# An antibody Fv against ethanolamine utilization protein EutN

An arginine projects from a short helix of the bacterial ethanolamine utilization protein EutN, offering a binder both a positive charge and a long flank to lie against. Here an antibody Fv is edited against the surrounding surface. Every structure and every effect on binding comes from computational prediction, not measurement.

Target sequence: MILAKVIGTVVATQKAQKMEGIKLLLLEKIDPVTMKGKNDFVVSMDSVGAGIGEIVFYVSGSGARFTNVTEGKPTDSAIIAIVDFIEKDGKYTYQKD

Starting Fv: VH: QVQLQESGPGLVKPSETLSLTCTVSGFSITFDDWHWVRQAPGKGLEWLGVIFFYGKIKYNTPFTSRLTISVDTSKNQFSLKLSSVTAADTAVYYCAREDFDGSYHWGQGTLVTVSS VL: EIVLTQSPDFQSVTPKEKVTITCRASQSVYYYLHWYQQKPDQSPKLLIKHASTLQSGIPSRFSGSGSGTDFTLTINSLEAEDAATYYCQQDFIAPYTFGQGTKLEIK

Structure prediction before any mutation:
């Protein structure tokens, strides 16, 4: 599992039919302690309805193709959770609104 | 330095249950995906199933009624049980780790012979 | 189930020559096809991931190509140590499947 921030949407018109019903999001990997972006990016299929600015977990490998929305799709990366908060030593390093 | 080691009985009688354990060292089993694959003597490789780190399990179709894959996180182990074995289940059994990049890392394998 | 068919089943090859092994899938697996080398009494060893990505520690004489249904493993300038059985494998959809294998021997 890798922590990332949703920073954009990816649209591919020519391949939409093979990927129909799948939203592609542009993610930036995040340091979970500093909450700063690592300038390291991945395109991921959204299986949980994440929006821009949200912090998410995503998965890769063959397991990325067996979420509810990704089965049978040619993806290496799927978002599996939206993060509500991150706590360290009794203090939130991140809290969603 | 992640290591996978298969263990279990090398001989199982027909109609009994074959039980194997893969012990993982140097890495937490709560991450990555864990596979079982077998190879009958002189034959090709046959995928048996996987447990994904998020809990989903997939079995190869002929095994869905006989095969159970399970995880013991406290022992950092995952296991295979194959019920109602016959001589056709004689094989080298491998456990394998699929890492986050989708690369596969194999144990050394253990031969299980099904014989009276 | 996706059937992977390798060709040839067996090949006897002179050292230093180029070897080509093919794998054909019964339906598209996109690029989710991998190549393994297996020597007698050893575990399979991953050579190529995702059709063309050479794994760390694998000699550069090995390469892979293809996508969809047709894939190729190439060994440029065969070495004696390359005598082994080679398998393709797909992990696009379950059940994950292997080709029947290609045995290479050195003349």

Binder residues are marked VH or VL and numbered sequentially along each chain; unmarked residues belong to EutN. Each mutant is built on, and compared with, the best design so far, called the incumbent.

## The loops around Arg65

Were the binder to take on VH Tyr54 to Gly, VH Gly102 to Glu, VL Tyr32 to Phe and VL Tyr96 to Phe, predicted binding would be about the same. VH Gly54 leaves Gly63. Both phenylalanines still pack, but without hydroxyls they lose hydrogen bonds, VL Phe32 to Pro74, Thr75 and Asp76, and VL Phe96 to Ser62. VH Glu102 forms a salt bridge with Arg65 that may compensate, despite nearby Asp76. The starting design remains the incumbent.

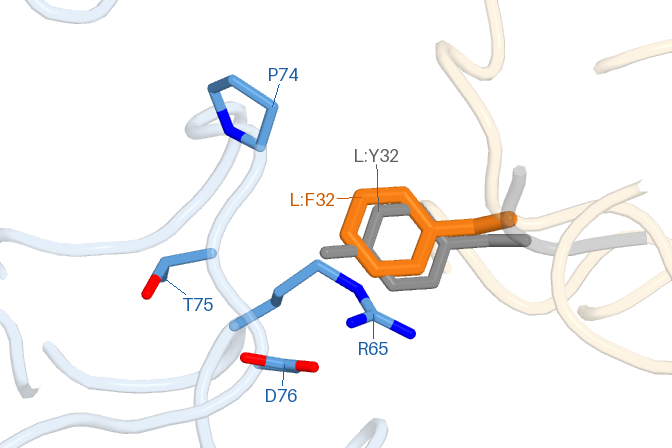
VL Tyr32 to Phe, with the old side chain gray, the new one orange, and target Arg65, Pro74, Thr75 and Asp76 blue. The close-ups each come from a single predicted structure, whose polar contacts are dashed; the discussion ignores those that don't recur across predictions.

The binder is altered by VH Phe100 to Pro, VL Tyr32 to Phe, VL Asp91 to Gln and VL Phe92 to Leu. Its predicted grip loosens, and the mutant is dropped. It cannot be placed reliably, so only the old contacts offer clues. Glutamine lacks the charge that pairs VL Asp91 with Arg65, leucine lacks the ring lying against Arg65 and Pro74, and proline may disturb a backbone hydrogen bond to Ser60.

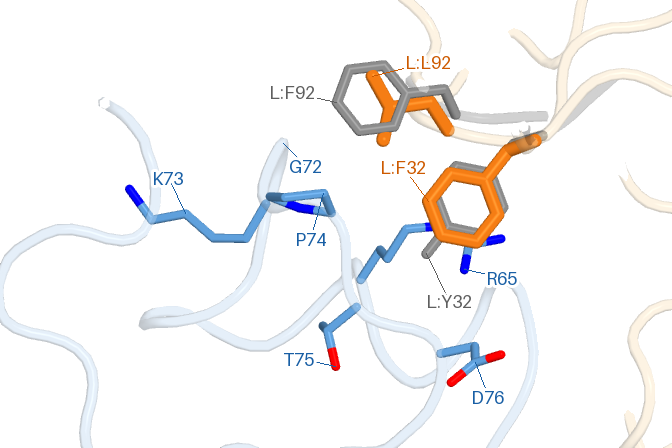
VL Tyr32 to Phe and VL Phe92 to Leu, beside Arg65 and the loop from Gly72 to Asp76.

## VH and the strand at Val59

The next mutant carries VH Asp33 to Asn, VH Phe53 to Thr and VL Gln55 to Met. Predicted affinity improves, and it becomes the incumbent. VH Thr53 keeps contact with Val59 but gives up Met1 and Ile80, VH Asn33 grazes Ser60, Ser62 and Gly63, and VL Met55 makes no lasting contact. The contacts do not explain the gain, though a neutral amide may cost less to bury than a carboxylate.

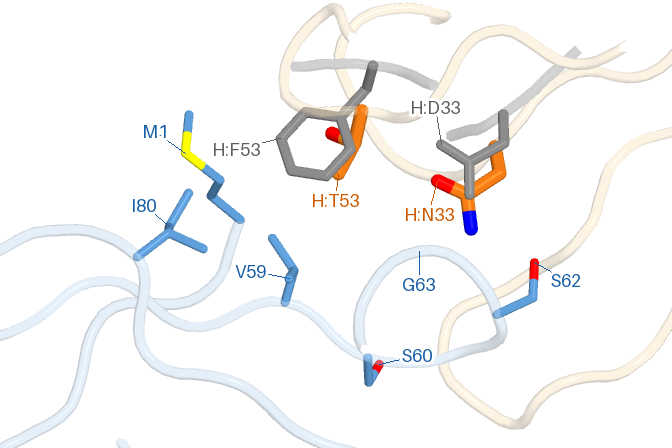
VH Phe53 to Thr and VH Asp33 to Asn, with Met1, Val59, Ser60, Ser62, Gly63 and Ile80.

As far as predicted binding goes, VH Asp101 to Tyr is neutral. Neither side chain engages EutN steadily from this position in CDR-H3, and the incumbent stands.

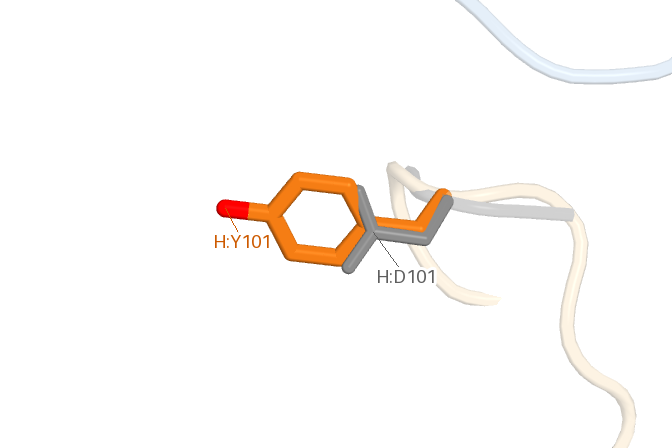
VH Asp101 to Tyr, with no target residue near enough to draw.

## The charges at Asp76 and Lys29

Once VL Tyr31 to Lys is introduced, the modelled interaction strengthens. In CDR-L1, a hydrogen bond to Asp76 becomes a salt bridge, and across the site VH Phe100 regains packing against Tyr58 and Ser60. This lone edit accounts for the gain, probably through charge pairing, and is carried forward.

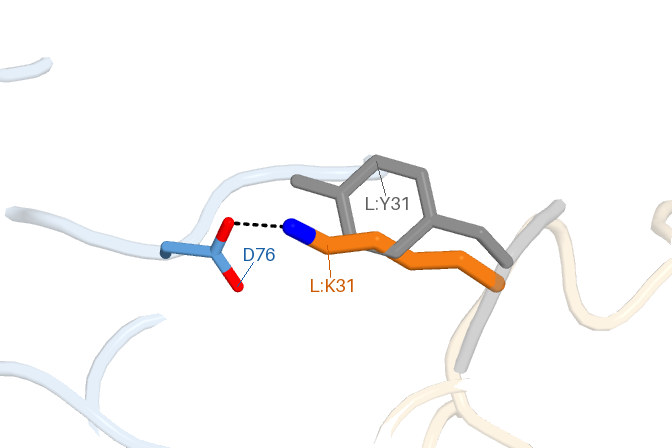
VL Tyr31 to Lys, beside Asp76.

Were the binder to take on VH Phe100 to Glu and VL Ile93 to Arg, the expected result would be better binding. VH Glu100 loses the ring's packing against Tyr58 and Ser60, but keeps Ile2 and the backbone hydrogen bond to Ser60, and adds a salt bridge with Lys29. VL Arg93 exchanges a glancing contact with Phe66 for a place near the like-charged Lys18. The glutamate looks the likelier contributor, although it is not tested alone. Both edits join the incumbent.

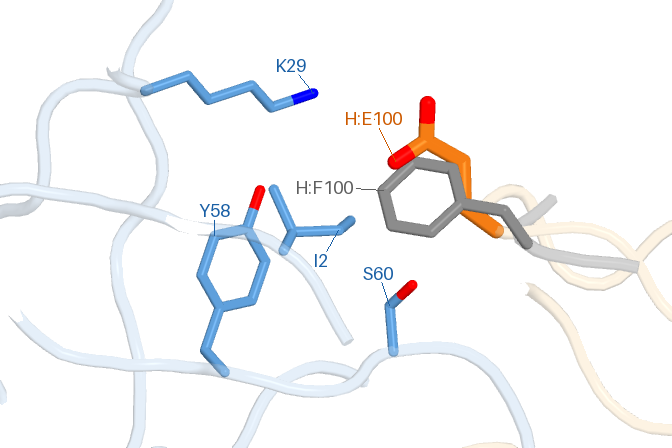
VH Phe100 to Glu, with Ile2, Lys29, Tyr58 and Ser60.

## Packing along the helix and the Pro74 loop

The binder is altered by VL Phe92 to Glu, and its computed grip loosens. The CDR-L3 ring covers Arg65, Gly72, Lys73 and Pro74, whereas glutamate makes only a backbone hydrogen bond to Arg65. No salt bridge forms despite the basic neighbours, so this patch appears to reward packing over charge. The edit is discarded.

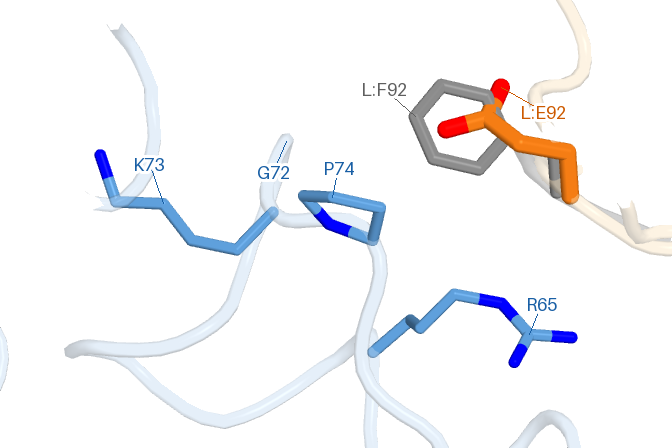
VL Phe92 to Glu, with Arg65, Gly72, Lys73 and Pro74.

Next come VH Ile29 to Val, VH Asp101 to Tyr and VL Ala94 to Thr. Predicted affinity is maintained. VH residue 29 stays out of contact, VH Tyr101 only brushes Lys29, and VL Thr94 rests against Phe66 as alanine does. None is retained.

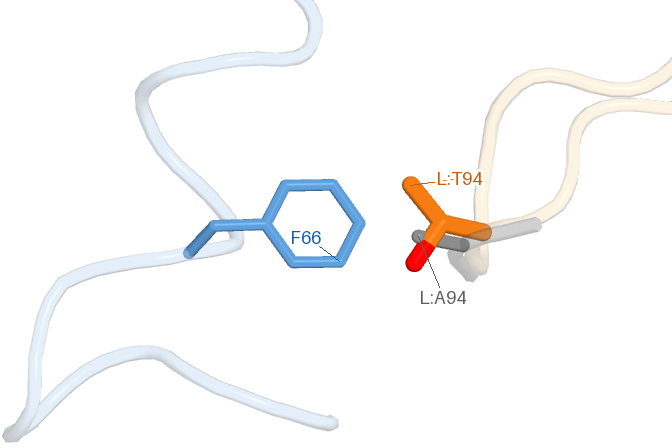
VL Ala94 to Thr, beside Phe66.

For modelled binding, the pairing of VH Tyr54 to Phe with VH Tyr104 to Phe is neutral. VH Phe54 loses Met1 and the hydrogen bond to the Gly63 backbone, yet still covers Val59, Gly63 and Ile80, suggesting that the hydroxyl is dispensable. VH residue 104 loses only a faint contact with Ser62. The incumbent is unchanged.

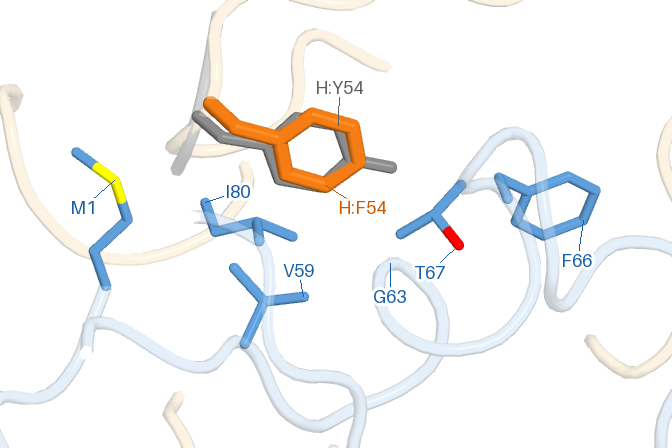
VH Tyr54 to Phe, with Met1, Val59, Gly63 and Ile80.

Once VH Tyr54 to Met, VH Lys56 to Tyr, VL Tyr32 to Trp and VL Phe92 to Tyr are introduced, the predicted interaction weakens sharply. VH Met54 retains only Val59, and VH Tyr56 packs against Phe66 instead of bonding to its backbone. VL Trp32 packs but loses the hydrogen bonds to Pro74, Thr75 and Asp76, while VL Tyr92 holds Arg65 and releases Gly72 to Pro74. Losses on both chains probably add up, and the mutant is set aside.

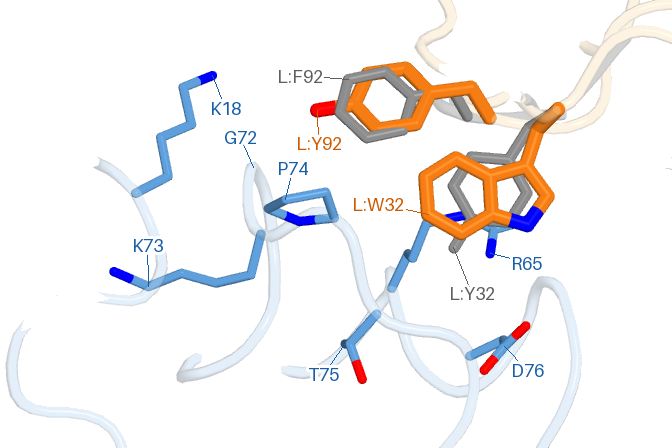
VL Tyr32 to Trp and VL Phe92 to Tyr, with Lys18, Arg65 and the loop from Gly72 to Asp76.

## The surface from Ser62 to Phe66

Were the binder to take on VH Trp34 to Leu, VH Ile57 to Lys, VH Asp101 to Tyr and VL Tyr96 to Phe, computed binding would improve. VL Phe96 gives up a hydrogen bond to Ser62 but stays against Ser62 and Phe66. VH Tyr101 skims Lys29 and Asp40, and the other edited positions make no lasting contact. Nearby, VH Asn33 gains a hydrogen bond to the Ser60 backbone and VH Phe52 meets Ser62, so the benefit may come indirectly, from loops resettling. All four edits are carried forward.

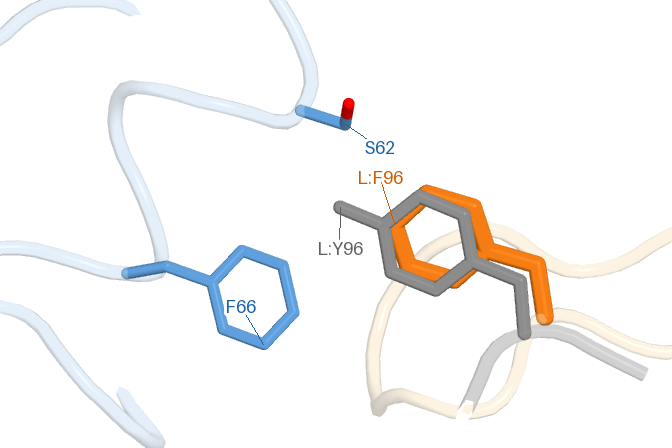
VL Tyr96 to Phe, with Ser62 and Phe66.

The binder is altered by VL Arg93 to Met, and its predicted grip stays much as it is. Methionine removes the positive charge near Lys18 and lightly touches Phe66. Any repulsion there seems to cost little, and the incumbent keeps its arginine.

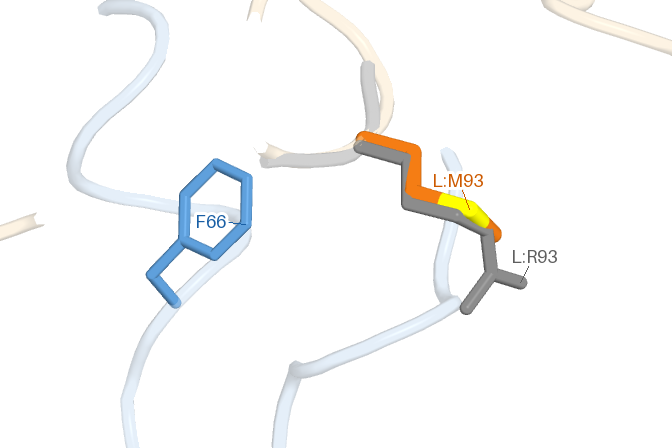
VL Arg93 to Met, beside Phe66.

The next mutant combines VL Tyr32 to Arg with VL Phe92 to Ser. Predicted affinity falls steeply. VL Arg32 pairs with Asp76, but it sits beside the like-charged Arg65, and VL Lys31 loses its own bridge to Asp76. Serine seems too small to replace the ring over Arg65, Gly72 and Pro74. Neither edit is kept.

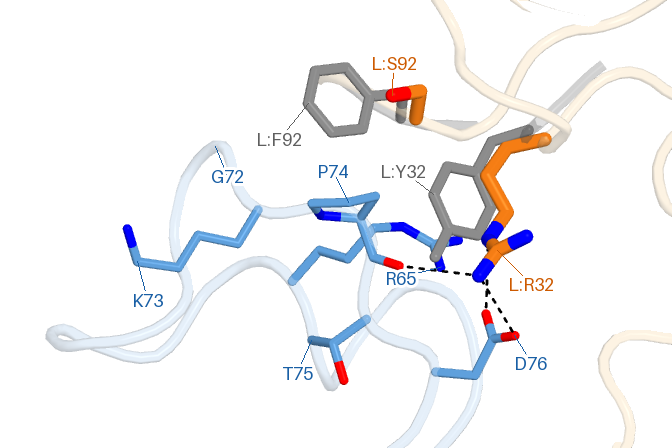
VL Tyr32 to Arg and VL Phe92 to Ser, with Arg65, Gly72, Pro74 and Asp76.

As far as expected binding goes, VH Asn33 to Thr together with VH Thr53 to Met is detrimental. VH Thr33 lacks the hydrogen bond to the Ser60 backbone, while VH Met53 packs against Val59 and VH Tyr54 leaves Met1. These losses may outweigh gains elsewhere, including a bridge from VH Lys56 to Glu71. The incumbent stands.

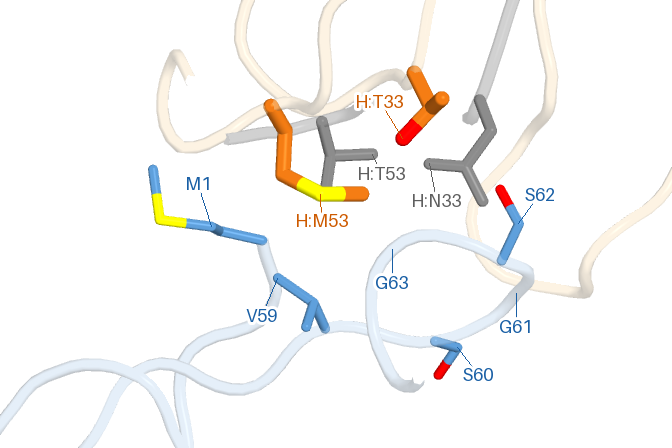
VH Asn33 to Thr and VH Thr53 to Met, with Met1 and the stretch from Val59 to Gly63.

Once VH His35 to Tyr and VL Asp91 to Gly are introduced, the modelled interaction weakens greatly. Glycine preserves the backbone hydrogen bond to Arg65 but loses the salt bridge and the packing against Ser62. VH Tyr35 gains a hydrogen bond to Ser62, while VH Asn33 and VH Tyr54 lose theirs to Ser60 and Phe66, respectively. The missing carboxylate is a plausible cause, though the bulkier tyrosine may contribute. The mutant is dropped.

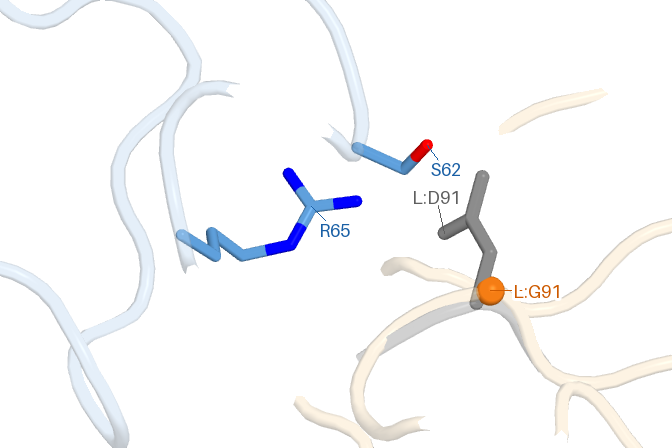
VL Asp91 to Gly, with Ser62 and Arg65.

## The flanks at Pro74 and Met1

Were the binder to take on VL Tyr30 to His, predicted binding would hardly change. Either ring lies against Pro74, which apparently accepts both. The incumbent keeps tyrosine.

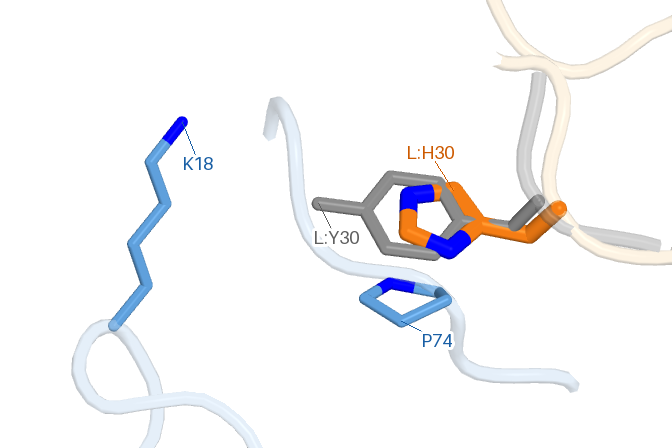
VL Tyr30 to His, with Lys18 and Pro74.

The binder is altered by VH Tyr54 to Trp, VH Gly102 to Gln, VH Tyr104 to Leu and VL Asp91 to Gly. Its computed grip loosens severely, and the edits are discarded. No dependable arrangement emerges, so the new contacts are unknown. The charge pairing with Arg65 is again removed, and larger side chains near Gly61 and Gly63 may crowd the fit.

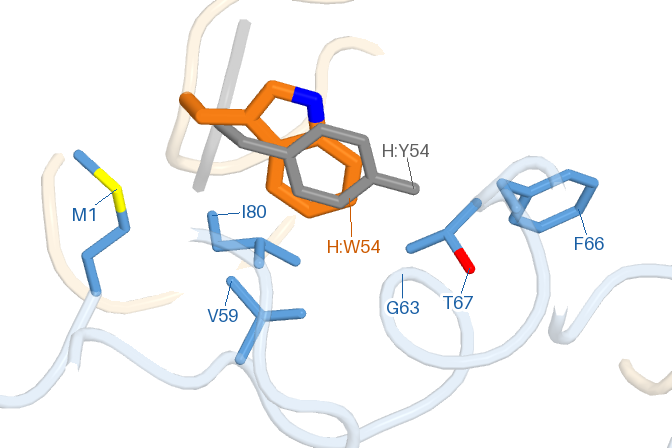
VH Tyr54 to Trp, with Met1, Val59, Gly63 and Phe66.

## The whole interface

The best design is the last incumbent, predicted to bind far better than the start. It carries Asn33, Leu34, Thr53, Lys57, Glu100 and Tyr101 in VH, and Lys31, Met55, Arg93 and Phe96 in VL. Its interface is modelled with moderate confidence.

Final Fv: VH: QVQLQESGPGLVKPSETLSLTCTVSGFSITFDNLHWVRQAPGKGLEWLGVIFTYGKKKYNTPFTSRLTISVDTSKNQFSLKLSSVTAADTAVYYCAREDEYGSYHWGQGTLVTVSS VL: EIVLTQSPDFQSVTPKEKVTITCRASQSVYKYLHWYQQKPDQSPKLLIKHASTLMSGIPSRFSGSGSGTDFTLTINSLEAEDAATYYCQQDFRAPFTFGQGTKLEIK

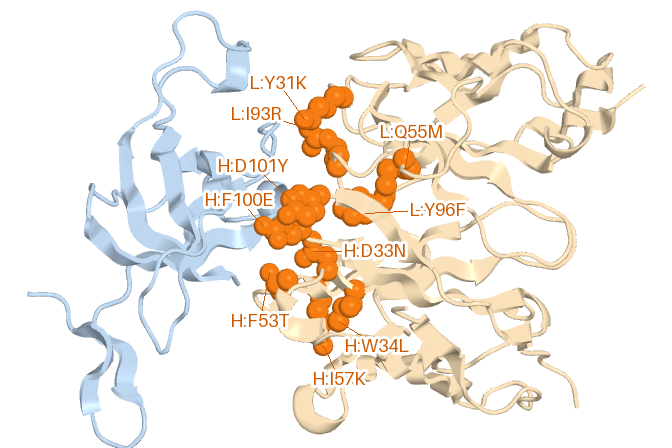
The final complex, with EutN pale blue, the binder pale orange, and side chains that differ from the start as orange spheres.

The predictions favor a binder that meets Arg65 with both charge and shape: a carboxylate at VL Asp91, flanked by the rings of VL Tyr32 and VL Phe92, which also cover Pro74. They favor complementary charges farther out, clearly VL Lys31 for Asp76 and probably VH Glu100 for Lys29. Along the helix, the preferred model places aromatic rings at VH positions 52 and 54 and VL position 96, with VH Asn33 and VH Glu98 supplying hydrogen bonds to Ser60 and Ser62, and VH Lys58 pairing with Glu71.

VL positions 30, 93 and 94 tolerate the substitutions tried, and the hydroxyls at VH position 54 and VL position 96 appear optional. The predictions disfavor trading VL Phe92 for glutamate and, on the evidence of combined edits only, removing the acid at VL position 91 or putting tryptophan or arginine at VL position 32. A new charge seems to help when it finds a partner and leaves the packing around Arg65 intact.